# Residue replacements in a minibinder for a DUF1579 protein

The target is a DUF1579 domain-containing protein from Balneolaceae.

Target sequence: MRKIIVTLIILISTVYMNHDVTAQKNLSQHFIGSWQGTGNLMGSEATFDMRWEKELGGQFLKLTFQNSRTPENSSPVTFNAIAMYRPGEKGWTGTWFDVRGISFPLKGQVEGNTLSVDWGRSDTEQGRTVYALQNDGSMIVTDFIQQQGIYTQFAKATYNKK

Starting minibinder: MEEEAQREIAMYFTISQIASEAMLEIDEEAREELRRLINKFFRGEVSFEESVEEIYEFAKRYPGEGFKELRELLERERRRLRR

Modelled complex:
């Protein structure tokens, strides 16, 4: 009885762990590549580019990100960033760096084909980005800023692999 | 309109990016002050209108090319907000 229970717990735990690891690996593998997107950024139409690639011998997943918009009566504004993620059993962790000279932590959770990333610290801006892989192979990415517990969307784009 | 909060946040990211380029023209103490002013808005401690005024007053103290661009953007926003 006790030996059978221990064996069952080990088998269940192994299957659960393998399922979680496989799901995270599958999502990251679907992300890998170059994506071009269009959508709304801050009330304006904008273009978006992101590239996901294995980095440092496959130990990390790197995001290279750019968006561009032209505010009314202004020169084009281009934003650039990189992020380095480590996928894991408890979700993804990482660090964001952008053209403003700012860095902050990333904490992502995978649910199905969606990666939800909380970003920032109490002494930086804070928010959430949701990467939702669609059944047709496109990806919808939605960005929110958080102020005193209230989330406000500031971008949404639909990406397709190049 | 309901979209005004989104516009304010969007404009603030643009202000933050332009300010970061201008920061290269000033010393670290001044950079820290400007970052503090910018972060007050992102943390929800001040209104957009108040933050625009604070950063505009900061930017008037510095004659460099990066701060010229920042002042021009903030001047347009100040005029829009007073209409």
């Amino acid at each position: 009885m006790r030996k059978i229970i221990v064996t069952l717990i080990i088998l269940i735990s192994t299957v659960y762990m393998n399922h979680d690891v496989t799901a995270q690996k599958n999502l990251s593998q679907h992300f890998i590549g170059s994506w071009q997107g269009t959508g709304n950024l801050m009330g304006s139409e904008a273009t978006f580019d992101m590239r996901w690639e294995k980095e440092l011998g496959g130990q990390f997943l790197k995001l290279t990100f750019q968006n561009s918009r032209t505010p009314e009566n202004s020169s084009p504004v281009t934003f650039n960033a990189i992020a380095m993620y480590r996928p894991g059993e408890k979700g993804w962790t990482g660090t964001w760096f952008d053209v403003r000279g700012i860095s902050f932590p990333l904490k992502g959770q995978v649910e199905g084909n969606t990666l939800s990333v909380d970003w920032g610290r109490s002494d930086t801006e804070q928010g959430r980005t949701v990467y939702a892989l669609q059944n047709d192979g496109s990806m919808i990415v939605t960005d929110f800023i958080q102020q005193q517990g209230i989330y406000t969307q500031f971008a949404k784009a639909t990406y397709n692999k190049k | 309109m309901e979209e005004e909060a989104q516009r304010e946040i969007a404009m603030y990211f643009t202000i933050s990016q332009i300010a970061s380029e201008a920061m290269l023209e000033i010393d670290e103490e001044a950079r820290e002050e400007l970052r503090r002013l910018i972060n007050k808005f992102f943390r929800g401690e001040v209104s957009f209108e108040e933050s625009v005024e604070e950063i505009y007053e900061f930017a008037k103290r510095y004659p460099g090319e990066g701060f010229k661009e920042l002042r021009e953007l903030l001047e347009r926003e100040r005029r829009r907000l007073r209409r």

All structures and binding effects described here are computed, and none has been tested by experiment.

## Candidate 1: A10→I

Replacing A10 with isoleucine in the binder's first helix lowers predicted affinity. Both side chains rest against target M42, so the extra bulk finds no new partner. The binder shifts, gaining contacts with target E125 and G101 but losing the hydrogen bond from its Q17 to the backbone of target T78. A branched side chain may be too large here, and the starting design remains the running best.

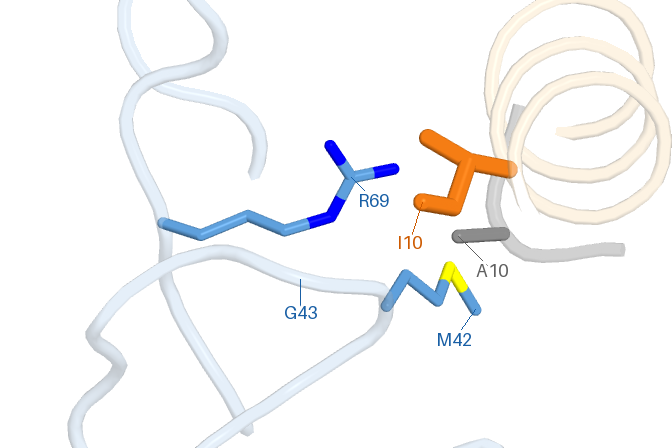
A10→I beside target M42, G43 and R69, with the old side chain in gray, the new one in orange and target residues in blue. The close-ups each come from a single predicted structure, whose polar contacts are dashed; the description keeps to bonds found in a majority of the models.

## Candidate 2: I9→L/F13→Y

The first-helix pair I9→L/F13→Y comes out ahead in the prediction. Leucine keeps the isoleucine's hydrophobic contacts with target I145 and F154, and reaches M42 in place of T152. Tyrosine stays against M42 but gives up the phenylalanine's contacts with I145 and F154, forming a hydrogen bond to target E125. The backbone of binder F42 also gains a bond to target Q147.

The pair plausibly keeps the nonpolar patch covered while adding a hydroxyl suited to an acidic neighbor, though neither replacement can be credited separately. Both enter the running best.

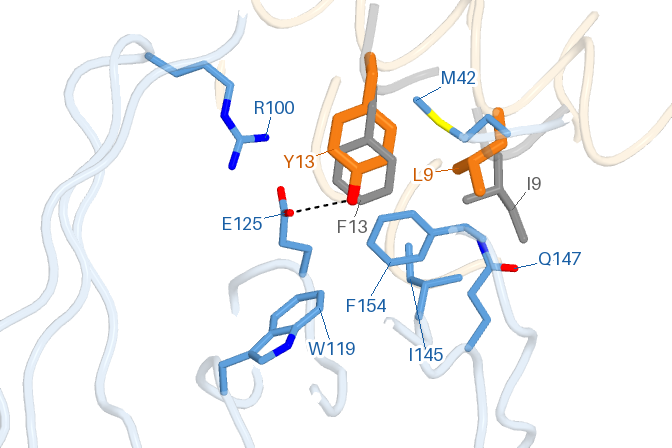
I9→L/F13→Y among target M42, E125, I145, Q147 and F154.

## Candidate 3: Y13→W

With Y13→W, predicted affinity is far lower. The tyrosine lay against target M42 and bonded to E125, whereas the tryptophan design cannot be placed reliably on the target. Tryptophan lacks the hydroxyl, but so did the original phenylalanine, which suggests that the larger double ring is the difficulty. Y13 stays.

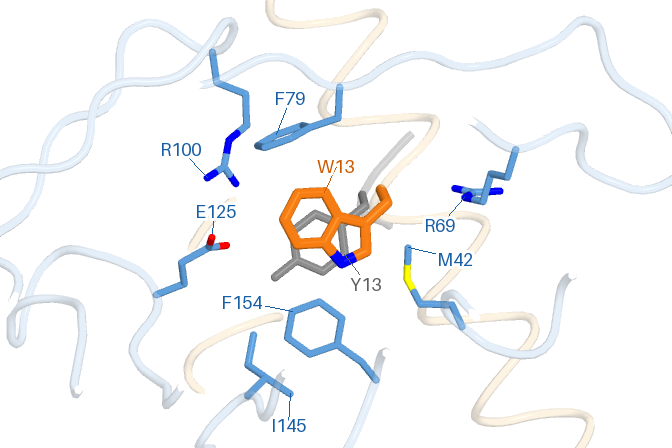
Y13→W with surrounding target residues, including M42, F79 and E125.

## Candidate 4: M23→E

The calculation favors M23→E, further along the first helix. Neither methionine nor glutamate makes lasting contact with the target, and binder Q17 loses its contact with target F79. The contacts therefore do not explain the gain. E23 is carried forward in the running best.

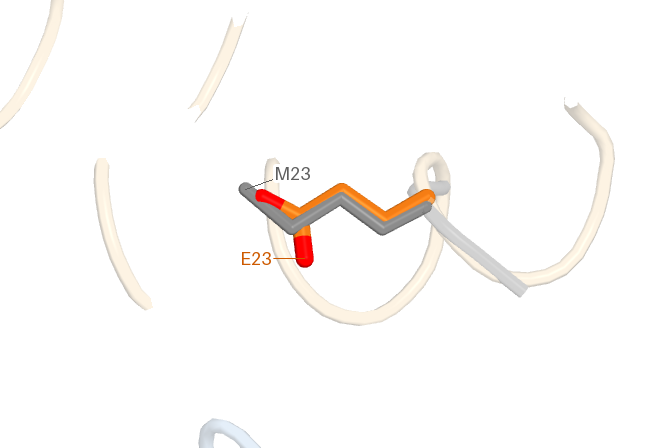
M23→E, with no target residue close enough to be drawn.

## Candidate 5: R35→Q/F41→Y

R35→Q/F41→Y, both in the second helix, falls far behind in the prediction. The arginine only grazed target R100, and the glutamine brushes I102 and E125. Position 41 bonds to target Q147 both before and after, originally through its backbone.

Elsewhere, binder Q6 and S20 gain hydrogen bonds to the target backbone, but Y13 loses its bond to target E125, S16's bond to target R100 gives way to simple packing, and Q17 leaves target V99. This rearrangement may be costly, but the pair cannot show which replacement causes it. Neither is kept.

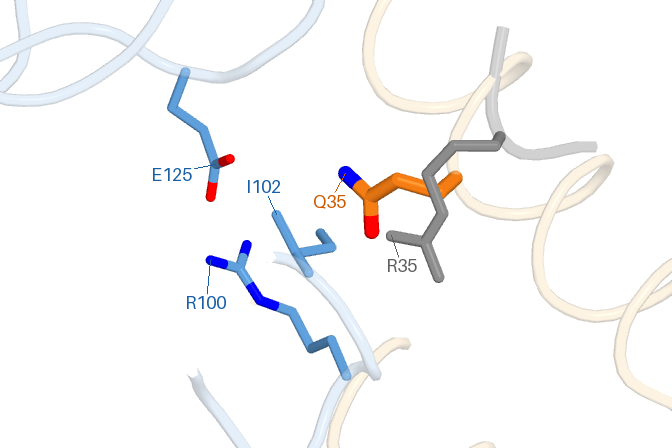
R35→Q near target R100, I102 and E125.

## Candidate 6: R35→L

R35→L is strongly disfavored by the calculation. Leucine settles against target I102, a reasonable hydrophobic match, and binder Y13 and F42 gain contacts with target F79 and I145, respectively. However, Y13 loses its bond to target E125, and binder A10 and T14 lose theirs to target R69.

Both candidates that remove R35 disturb the Y13 bond. The arginine may help maintain the binding arrangement despite its slight direct contact, and it stays in the running best.

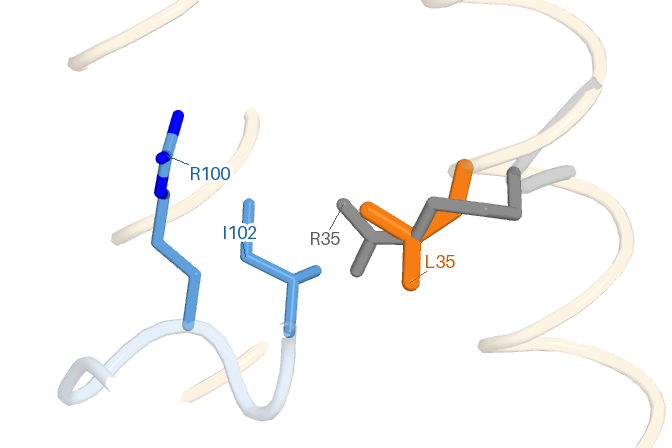
R35→L beside target R100 and I102.

## Candidate 7: E2→S

Predicted affinity is higher with E2→S, in the loop at the binder's N-terminus. Neither residue holds a persistent contact with the target, and binder Q6 loses a hydrogen bond to the backbone of target Q153. These contacts offer no reason for the improvement. S2 joins the running best.

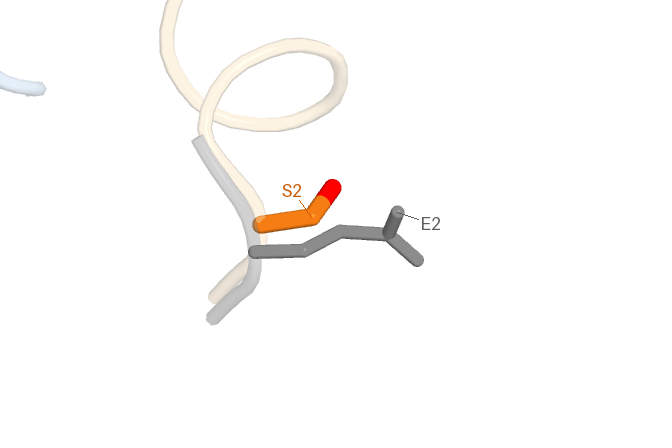
E2→S, with no target residue near enough to appear.

## Candidate 8: I18→V

I18→V leaves predicted affinity essentially unchanged. This first-helix position does not engage the target with either side chain. Valine preserves the branched, nonpolar character of isoleucine, which probably makes it easy to accommodate. With no clear gain, the running best keeps I18.

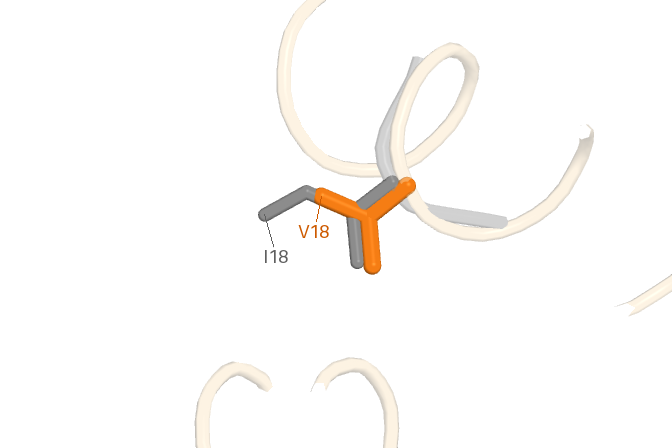
I18→V, with no target residue in drawing range.

## Candidate 9: L9→K/F42→Q

The calculation strongly disfavors L9→K/F42→Q. In the running best, L9 covers target M42, I145 and F154, while second-helix F42 leans on target E125 and bonds to Q147 through its backbone. The altered binder has no dependable modeled position on the target. Making both hydrophobic side chains polar probably removes important packing, although their shares of the loss cannot be separated here. Both replacements are dropped.

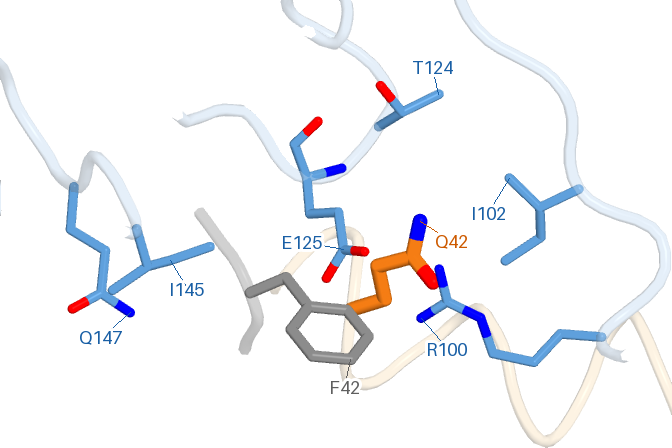
F42→Q with nearby target residues, including E125, I145 and Q147.

## Candidate 10: P63→G

The prediction is about level for P63→G. The position lies in a binder loop and has no stable target contact before or after. Glycine allows much more backbone freedom than proline, but that seems to matter little here. The running best retains P63.

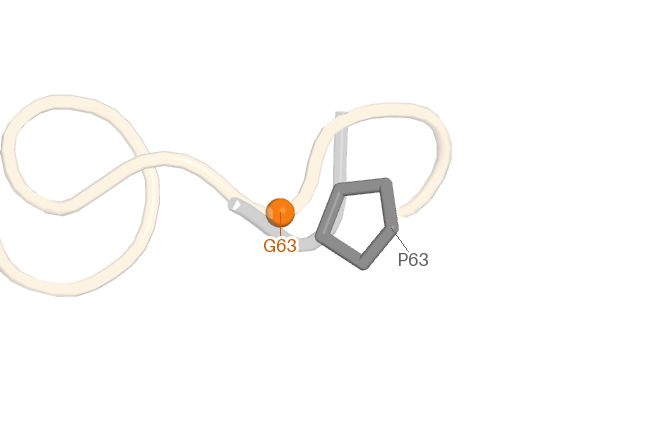
P63→G, with no target residue close enough to show.

## Candidate 11: M1→Q

M1→Q comes out behind in the prediction. The terminal methionine rests on target T152, a contact that the more polar glutamine does not maintain. Binder Q6 regains its bond to the backbone of target Q153, but Y13 loses its bond to target E125, and Q17 and R43 lose packing against target R100 and D123, respectively. Methionine may help seat this end of the binder, and it is retained.

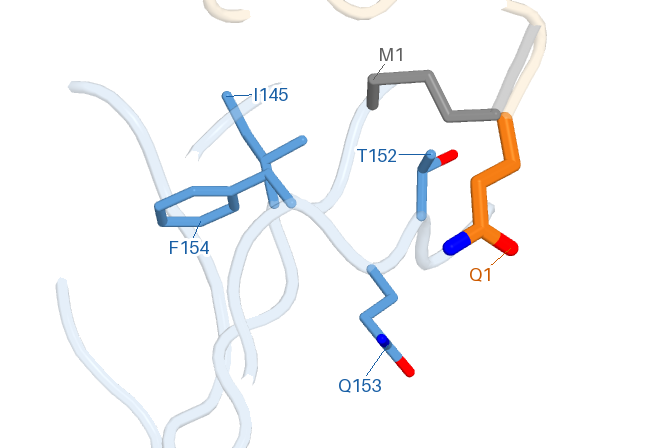
M1→Q near target I145, T152, Q153 and F154.

## Candidate 12: Q6→V/F42→H

Predicted affinity is much lower for Q6→V/F42→H. In the first helix, glutamine touched target M42 and G43, while the shorter valine reaches only M42. Histidine preserves the phenylalanine's contact with target E125 and its backbone bond to Q147.

Binder Y12 now bonds to E125 in place of Y13, Q17 leaves target R100, and N39 loses its bond to the backbone of target D123. Preserving local contacts evidently need not preserve the wider interface. The loss cannot be assigned to either replacement, and neither is kept.

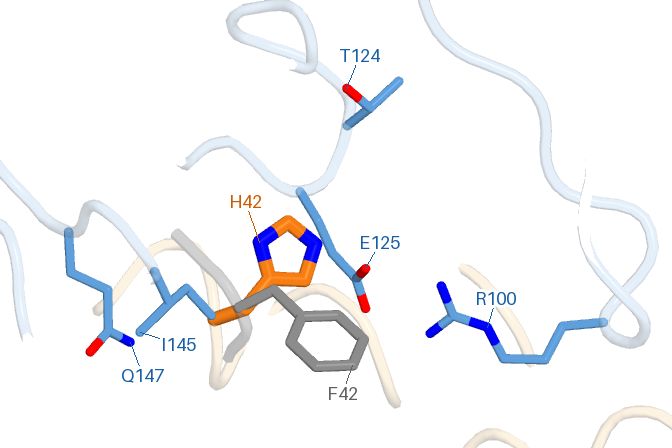
F42→H beside target T124, E125, I145 and Q147.

## Candidate 13: R43→A

R43→A, in the second helix, is disfavored by the calculation. Arginine donates hydrogen bonds to the backbone of target S122 and D123 and lies along D123 and T124. Alanine has neither the reach nor the donor groups, and only skims target S122, Q147 and Q148. Binder N39 also loses its bond to D123. Losing this hold on the target loop likely explains the result, and R43 stays.

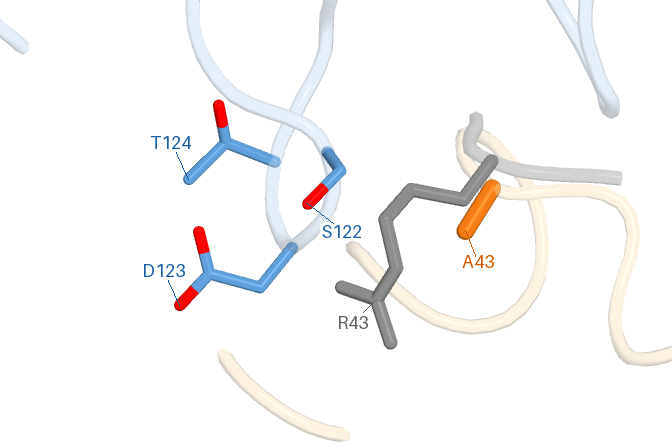
R43→A beside target S122, D123 and T124.

## Candidate 14: S16→Y

Tyrosine in place of first-helix S16 gives a lower predicted affinity. Serine forms a hydrogen bond with target R100, whereas tyrosine merely lies against it. Binder Y13 and F42 gain packing on target E125 and I145, respectively, but Q17 loses contact with R100 and N39 loses its bond to target D123. A small hydrogen-bonding side chain appears to fit better than a bulky ring, so the running best keeps S16.

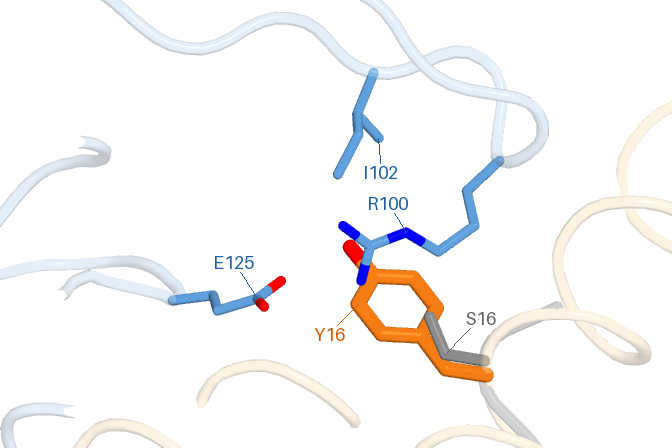
S16→Y near target R100, I102 and E125.

## Candidate 15: F41→Y

On its own, F41→Y makes no appreciable difference to predicted affinity. Both residues bond to target Q147 through the backbone, an interaction that needs no side-chain hydroxyl. This points toward R35→Q as the source of the loss in candidate 5, although that design still had E2 and a combined effect remains possible. F41 is retained.

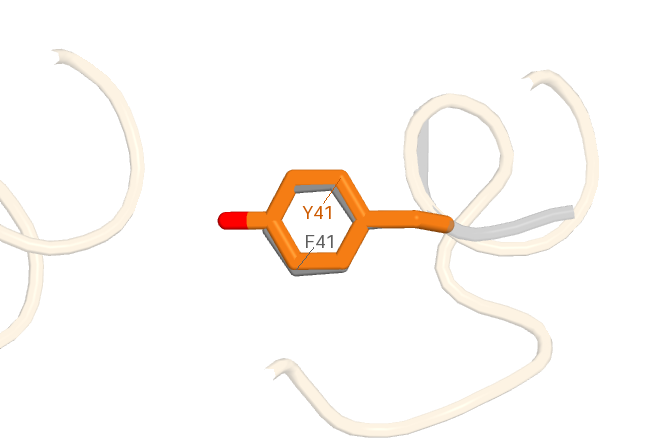
F41→Y, with no target residue close enough to be included.

## Candidate 16: L9→K

L9→K alone lands far behind in the prediction. Leucine's contacts with target M42, I145 and F154 give way to a complex that cannot be modeled with confidence. Burying a charged amine against this nonpolar patch would probably be costly. Lysine is thus enough to produce a loss like that of candidate 9, leaving the effect of F42→Q unknown. L9 stays.

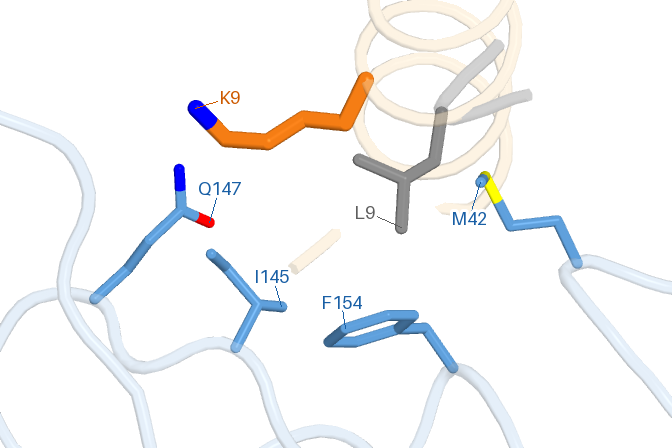
L9→K among target M42, I145, Q147 and F154.

## The final design

The overall best is candidate 7, which carries E2→S/I9→L/F13→Y/M23→E. It comes out far ahead of the starting design in the prediction, and its interface is modeled with confidence.

Final minibinder: MSEEAQRELAMYYTISQIASEAELEIDEEAREELRRLINKFFRGEVSFEESVEEIYEFAKRYPGEGFKELRELLERERRRLRR

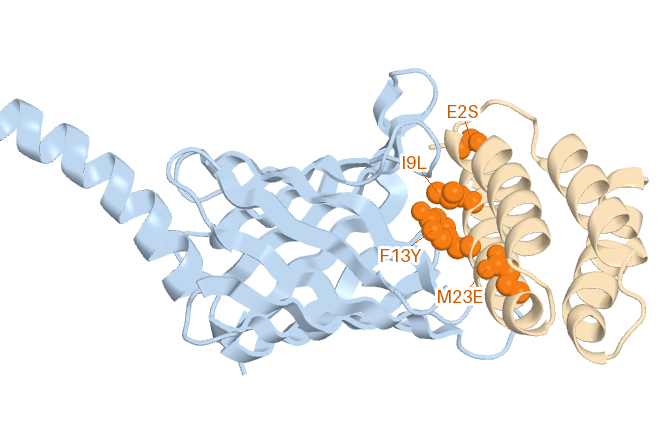
The final complex, with the target in pale blue, the binder in pale orange and side chains that differ from the start as orange spheres.

## What this target wants from a binder

The predictions favor hydrophobic cover for target M42, I145 and F154, supplied by leucine at binder position 9. Beside it, they favor a small alanine at 10 and a tyrosine at 13 that touches M42 and bonds to E125, although L9 and Y13 were only introduced together. Methionine at binder position 1 adds contact with target T152.

Polar contacts surround this patch. The calculation prefers a small serine at binder position 16 for target R100, and a long, hydrogen-bond-donating arginine at 43 for the target's S122–T124 loop. Binder T14, Q17 and N39 also form hydrogen bonds in the model, but were never varied. Binder F41 and F42 hold target Q147 through their backbones, and position 41 tolerates tyrosine. R35, S2 and E23 are favored despite having little or no direct contact.

The predictions argue against lysine at binder position 9, and against added bulk such as isoleucine at 10, tryptophan at 13 or tyrosine at 16. They also disfavor new contacts that come at the expense of the hydrogen bonds to target R69, R100, D123 and E125.